Engineer: The target is the co-chaperone DjlA N-terminal domain-containing protein from Rhodospirillales.

Target sequence: MIDRIKAFLEGRGLGGAEENTRSTVDEKQLAAAALMIEAALMDENFGDEERRKIADLVKSRYGLTKDECERLLAEAEAAVGESNQWFAFTRVVNDRFAHEERVELIEMMWEVAFADGVVHDYEDNLIRRISGLIYVSDVERGEAKRRVAERTASDSPSAGG

Starting minibinder: QPVEGLSKKERKESAKLVIILLFMFLKMRKVLKMIKEYLKENGQDEKKNQRALFDIPIFYFLN

Structure prediction before any mutation:
């Protein structure tokens, strides 16, 4: 983990091997970031509410039964627990997802971000960076955000439909 | 809406990948929240390094 983070910081600061490769992040901050990443990786609990939110989104989007969706959730949890290398997944999205599926993924990330009632600046920035990696435009990302914000502002289930 | 033209097997494969990505999004969000709390405790003296600290987990998880 720390070696990959160091390599990232060195590569980001350079186009080549320059003597000015010193990161703005000191070793204390690097250790803190590594520990926070490790803590998040070791925490297998996503919370029942967040897990249920993801299940509902995916079940509806992919037309799955409850049992199929719960099985896939368990398989995905196992896959995430075994793999700490997430970069391959954005590559798979670019190789296998149609554009509309990519926009739907971004909208689902907005759904998850709004689940706590407030979208923080770091969540907004994260979704923006993911969108760039999977070629979802600023307009499409913004429209997806607005659709989710409108659904969330309704916030209370109303009687009847 | 279900993606038109996908078999049940293909829908399950795509769904599993989406679930993995959403779980990774949750983990990354947790790290970013922890960094926000760290900076709140130390943020006045470390404000210039604030962007770099948020960039580390994004790079680690997406690259």

Analyst: All structures and binding outcomes here are computed predictions, not measurements.

Engineer: Should I expect K12H and K33F, in the binder's first helix, to boost binding?

Analyst: No, expect no change from the starting design, which remains the incumbent. His12 still lies against the target's Glu68 and Leu72 but lacks lysine's salt bridge to Glu68. Phe33 rests on target Tyr122, which Lys33 only grazes. The effects may cancel, or both may be small.

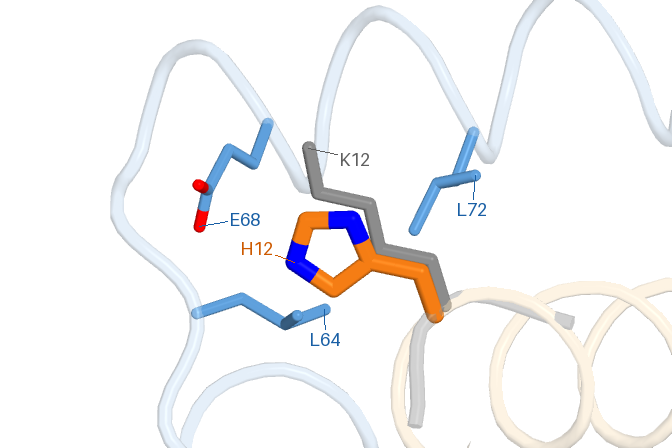
Binder replacement K12H, old side chain gray and new orange, with target Leu64, Glu68 and Leu72 in blue. In every panel, a dashed line is a polar contact in that particular model; some don't hold up in repeat predictions, and the text doesn't count them.

Engineer: Is the candidate with R11K and F23A, in that same helix, worth synthesizing for tighter binding?

Analyst: Probably not; predicted binding looks unchanged. Lys11 loses arginine's hydrogen bonds to the target backbone at Tyr62 and Gly63. Ala23 keeps target Phe46 but cannot reach Ile54, Leu73, Ala76 or Glu77. The contacts don't explain why removing so much costs so little.

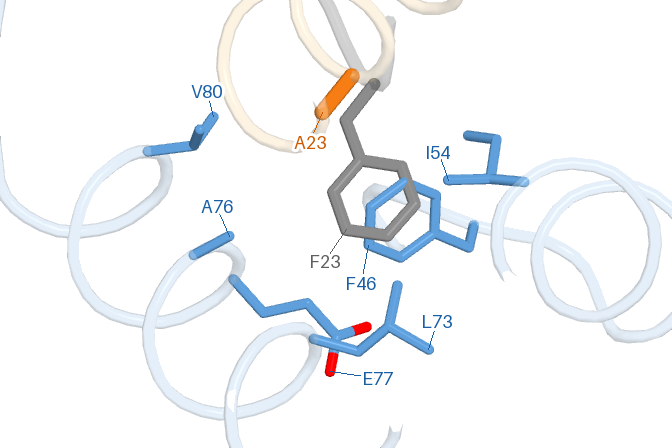
Binder replacement F23A, with target Phe46, Ile54, Leu73, Ala76 and Glu77.

Engineer: Can a candidate with M24I and K27Y, midway along the first helix, out-bind the incumbent?

Analyst: No, it ties in the predictions. Ile24 keeps the target's Trp86 and Phe89 but lets go of Val80. Tyr27 lacks lysine's hydrogen bond to the target's Ala40 backbone and instead nestles against Ala40, Leu41, Phe46 and Val80. The ring's broad surface may make up for the losses.

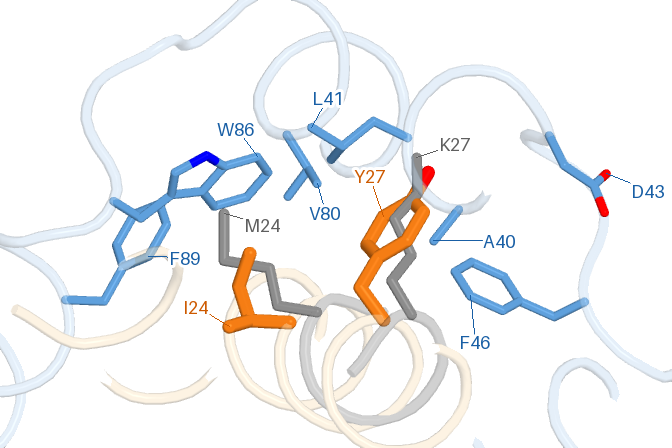
Binder replacements K27Y and M24I, with target Ala40, Leu41, Phe46, Val80, Trp86 and Phe89.

Engineer: Should I expect a boost from P2G and V3Y, in the binder's opening loop?

Analyst: No, expect about the same binding. Neither original residue holds a steady contact. Gly2 brushes the target's Arg61 and Glu104, while Tyr3 settles against its Arg61, Tyr62 and Gly63. Contacts from a presumably flexible end may be worth little.

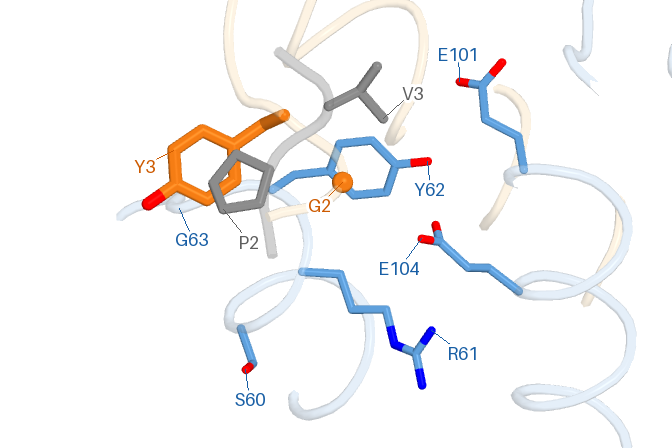
Binder replacements V3Y and P2G, with target Arg61, Tyr62, Gly63 and Glu104.

Engineer: Is K12S, with E46D in the loop between the helices, worth making?

Analyst: Probably not; computed binding stays level. Ser12 loses the salt bridge to target Glu68 and hardly reaches Leu72, while binder position 46 has no lasting contact either way. Both replacements of Lys12 drop that bridge without evident cost, suggesting it is dispensable.

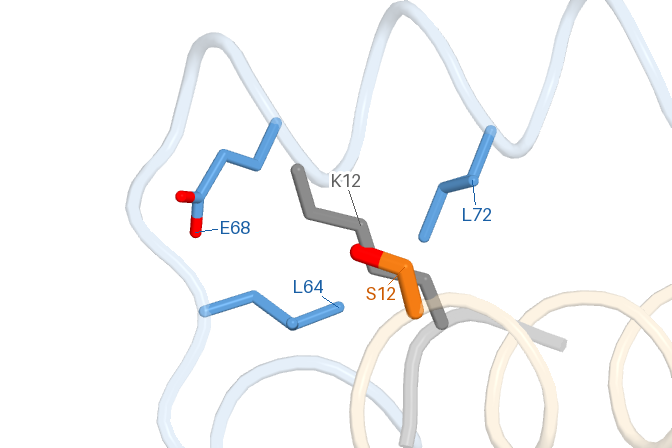
Binder replacement K12S, with target Leu64, Glu68 and Leu72.

Engineer: Can the first-helix pair L21Q and M34R out-bind the incumbent?

Analyst: No, a tie is predicted. Gln21 keeps leucine's contacts with target Phe89 and Leu105 and adds Val93, so it seems long enough to fill the space despite its polar tip. Arg34 only skims target Met36, where Met34 sits closely.

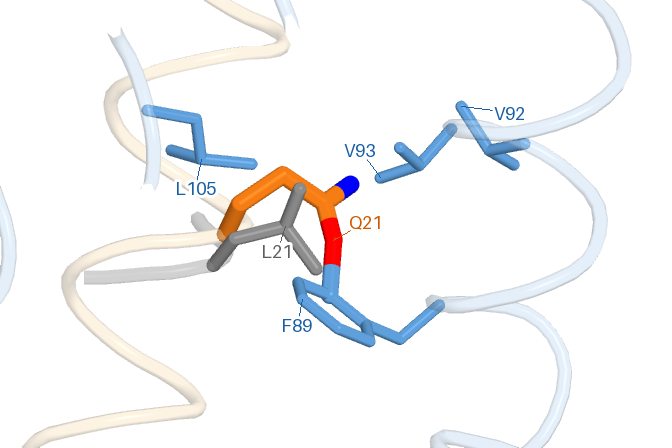
Binder replacement L21Q, with target Phe89, Val92, Val93 and Leu105.

Engineer: Should I expect F23S and F25N in the first helix, plus L53M in the second, to boost binding?

Analyst: No, expect a steep decline. Phe25 sits among the target's Met109, Val112, Leu126 and Ile127, whereas Asn25 reaches only Met109 and Ile130. Ser23 retains just target Phe46, and Met53 leaves target Gln29. Since the earlier candidate tolerates Ala23, I suspect the small, polar Asn25 in a hydrophobic pocket, though no replacement is isolated.

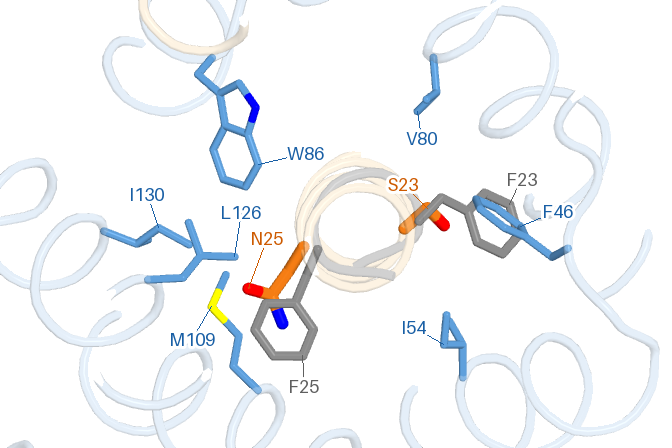
Binder replacements F25N and F23S, with target Phe46, Ile54, Met109, Leu126 and Ile130.

Engineer: Is the candidate with L17I, K27R and Y38W, all in the first helix, worth synthesizing?

Analyst: Yes, likely worth it: predicted binding improves, and it becomes the incumbent. Arg27 hydrogen-bonds to the target backbone at Val80, where lysine uses Ala40, and leans on Leu41. Trp38 keeps tyrosine's contacts with target Ala32 and Met36 and extends to Gln29. Ile17 holds target Val92 and Phe97 but loses Phe89. Arginine's reach and tryptophan's larger ring may both help, but the credit belongs to the set.

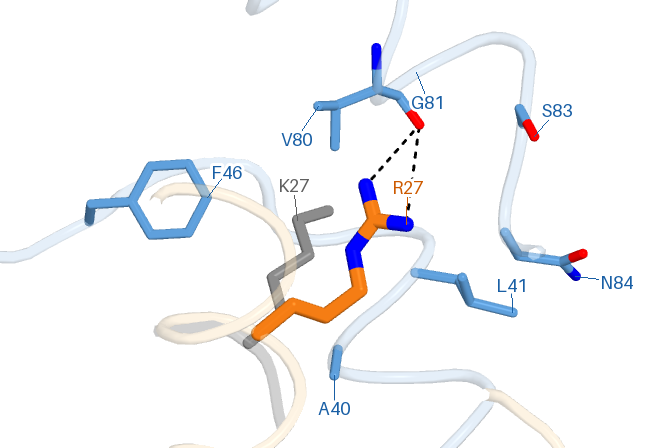
Binder replacement K27R, with target Ala40, Leu41, Phe46 and Val80.

Engineer: Can adding M24L and L32I to the first helix beat this new incumbent?

Analyst: No, it is predicted to fall short. Leu24 keeps the target's Val80, Trp86 and Phe89 but misses Asn84 and Gln85, which methionine reaches in the incumbent. Ile32 retains target Tyr122 and loses Leu126. Both replacements remain hydrophobic, so shape is the likelier problem.

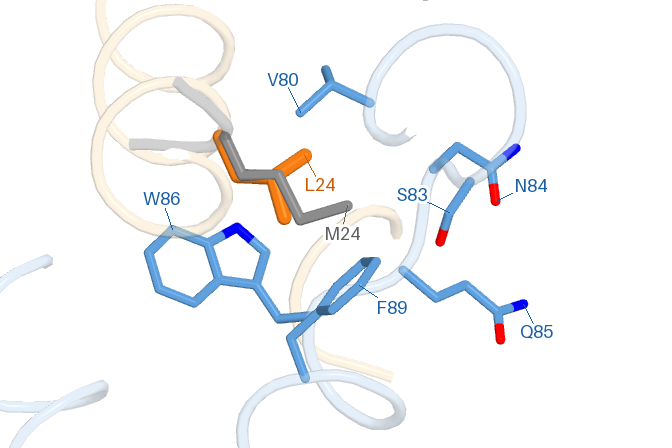
Binder replacement M24L, with target Val80, Asn84, Gln85, Trp86 and Phe89.

Engineer: Should I expect a boost from F25Y and L26M in the first helix, with F61W in the second?

Analyst: No, expect a decline. Tyr25 hydrogen-bonds to the target's Met109 backbone but loses Trp86, and Met26 loses target Phe46. Trp61 leaves target Ile37, Leu41 and Asn84 for Trp86, Phe87 and Leu133, giving up a backbone hydrogen bond with Trp86. The binder also shifts on the target, perhaps because the larger rings don't fit the original arrangement.

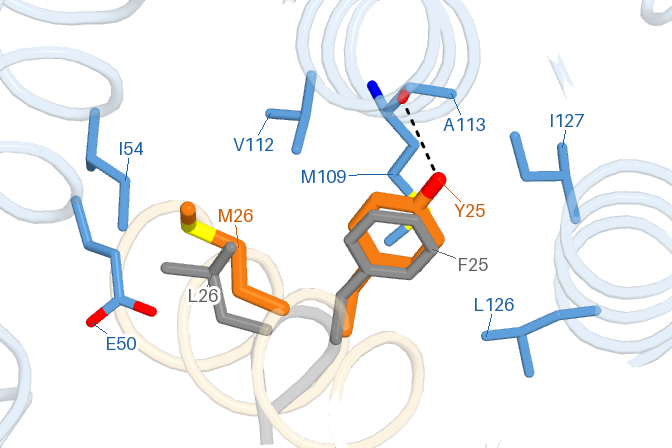
Binder replacements F25Y and L26M, with target Glu50, Ile54, Met109, Val112 and Leu126.

Engineer: Is L21V in the first helix, with L53Y in the second, worth making for tighter binding?

Analyst: No, it is predicted to bind worse. Val21 keeps target Trp86 but trades Phe89 for Leu105. Tyr53 touches target Ala32 as well as Gln29, while the binder's Trp38 loses Gln29. Valine may be too short or too poor a helix former, or the tyrosine may crowd Trp38.

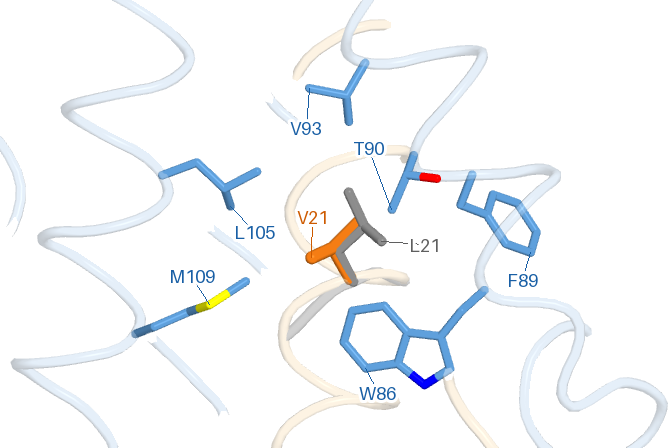
Binder replacement L21V, with target Trp86, Phe89 and Leu105.

Engineer: Can a candidate with Q1S at the binder's tip and S14R in the first helix out-bind the incumbent?

Analyst: Yes, in the predictions it can, and both replacements carry forward. Arg14 keeps serine's contacts with target Tyr62 and Phe97, adding a salt bridge to Glu101 and a hydrogen bond to the Arg96 backbone, despite that residue's like charge. Ser1 loses glutamine's faint contacts, while binder Pro2 now meets target Glu100, Glu101 and Glu104. Arginine reaching this acidic patch is a plausible cause, though the replacements come together.

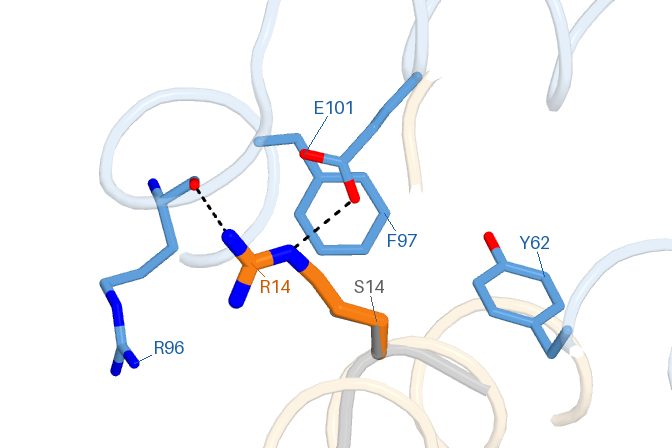
Binder replacement S14R, with target Tyr62, Arg96, Phe97 and Glu101.

Engineer: Should I expect R29K in the first helix, with R51Q and F54Y in the second, to strengthen binding?

Analyst: No, expect no change. Lys29 preserves the salt bridge to target Glu123 and the hydrogen bond to the Val112 backbone, but drops arginine's bridges to Glu50 and Asp116. Gln51 gains only a glancing contact with target Asn125, and Tyr54 meets target Tyr122 as phenylalanine does. A positive charge at binder position 29 may suffice.

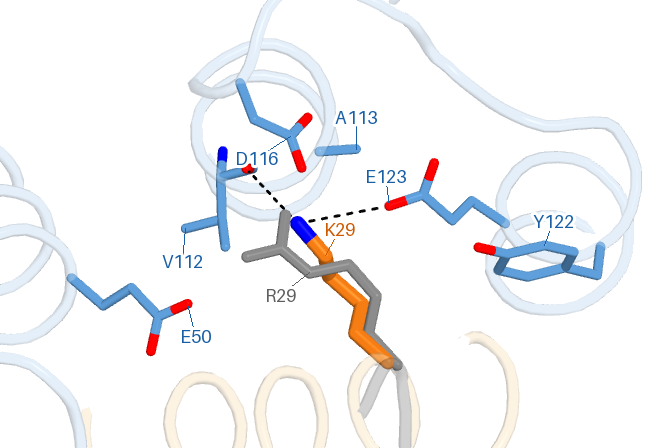
Binder replacement R29K, with target Glu50, Val112, Asp116 and Glu123.

Engineer: Is the first-helix candidate with I20Y, L32I and K33L worth synthesizing?

Analyst: No, its modelled binding is weaker. Tyr20 gains hydrogen bonds to the target backbone at Gln85 and Trp86 but leaves Ala76. Ile32 keeps leucine's partners here, and Leu33 closes on target Tyr122. Nearby, binder Met24 loses target Phe89 and binder Phe25 loses target Trp86. The bulky tyrosine may disturb its neighbours, but L32I also appears in an earlier weaker candidate.

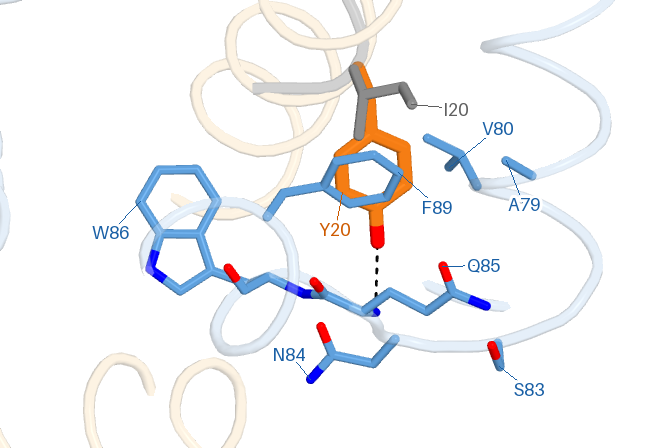
Binder replacement I20Y, with target Ala79, Val80, Gln85, Trp86 and Phe89.

Engineer: Can V18I in the first helix, with F54Y in the second, out-bind the incumbent?

Analyst: No, the computed result is a tie. Ile18 touches the same target residues as valine: Tyr62, Phe97, Leu105 and Met108. Tyr54 again stays on target Tyr122. Both sites seem to accept a slightly larger side chain without rewarding it.

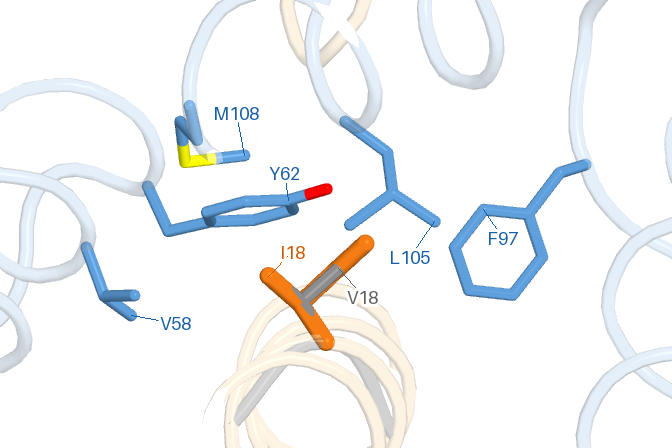
Binder replacement V18I, with target Tyr62, Phe97, Leu105 and Met108.

Engineer: Should I expect a boost from P2Q and V3A in the opening loop, with R27V in the first helix?

Analyst: No, expect weaker binding. Val27 touches target Leu41 and Phe46, but lacks arginine's contacts with Ala40 and Asn84 and its hydrogen bond to the Val80 backbone. Gln2 loses target Glu104, while Ala3 keeps target Tyr62. Lysine, tyrosine and arginine all reach further than valine, so lost length at position 27 may matter, although the loop could contribute.

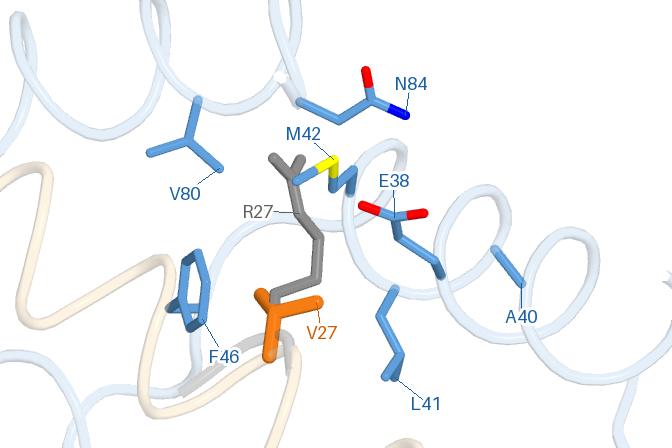
Binder replacement R27V, with target Ala40, Leu41, Phe46, Val80 and Asn84.

Engineer: Is P2H in that loop, with R51W and Y60L in the second helix, worth making?

Analyst: Probably not; predicted binding is about the same. His2 keeps only target Glu100, and Trp51, like arginine, finds no steady partner. Leu60 stays by target Arg4 and trades Met1 and Ile37 for Ile5. It loses hydrogen bonds to target Arg4 and Asn84 but keeps its backbone bond to Gln85, so tyrosine seems optional here.

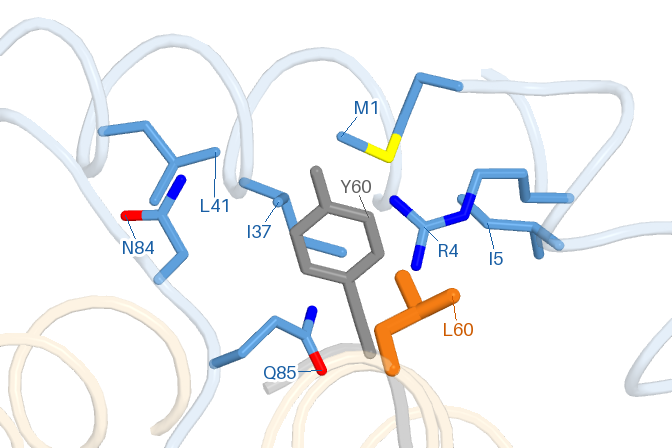
Binder replacement Y60L, with target Met1, Arg4, Ile5, Ile37, Asn84 and Gln85.

Engineer: Which design comes out best overall?

Analyst: The incumbent carrying Q1S, S14R, L17I, K27R and Y38W. It is predicted to bind better than the start, with a confidently modelled interface.

Final sequence: SPVEGLSKKERKERAKIVIILLFMFLRMRKVLKMIKEWLKENGQDEKKNQRALFDIPIFYFLN

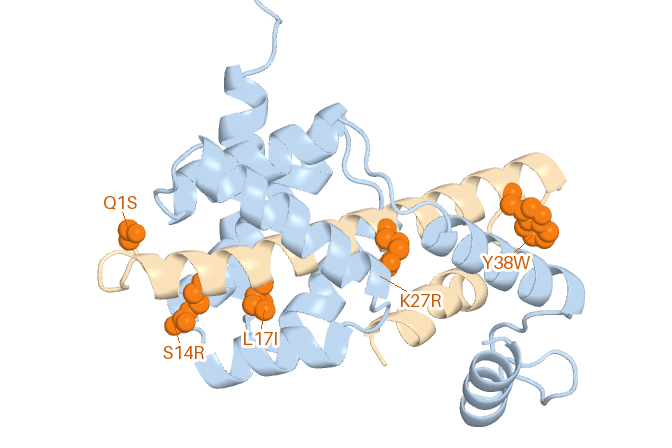
The final complex, with the target pale blue, the binder pale orange and side chains that differ from the start as orange spheres.

Engineer: What does this target want from a binder?

Analyst: The predictions favor a hydrophobic face along the first helix, built on binder positions 17 to 26. Phenylalanine appears to suit position 25, against target Met109, Val112, Leu126 and Ile127. Position 18 accepts valine or isoleucine, and position 23 tolerates even alanine. The second helix adds nonpolar contacts through Ile56, Pro57, Phe61 and Leu62.

Around that core, they favor long side chains on the binder: Arg14 reaching target Glu101, Arg27 reaching the target's Val80 backbone, Trp38 covering target Gln29, Ala32 and Met36, and a positive residue at 29 facing target Glu123.

They disfavor candidates that put polar groups at binder position 25, bulkier rings at 20 or 61, valine at 21 or 27, or isoleucine at 32. Each of these lessons is an inference from grouped replacements. Extra hydrogen bonds alone are a poor guide, since candidates that gain them while disturbing the hydrophobic fit are predicted to bind worse.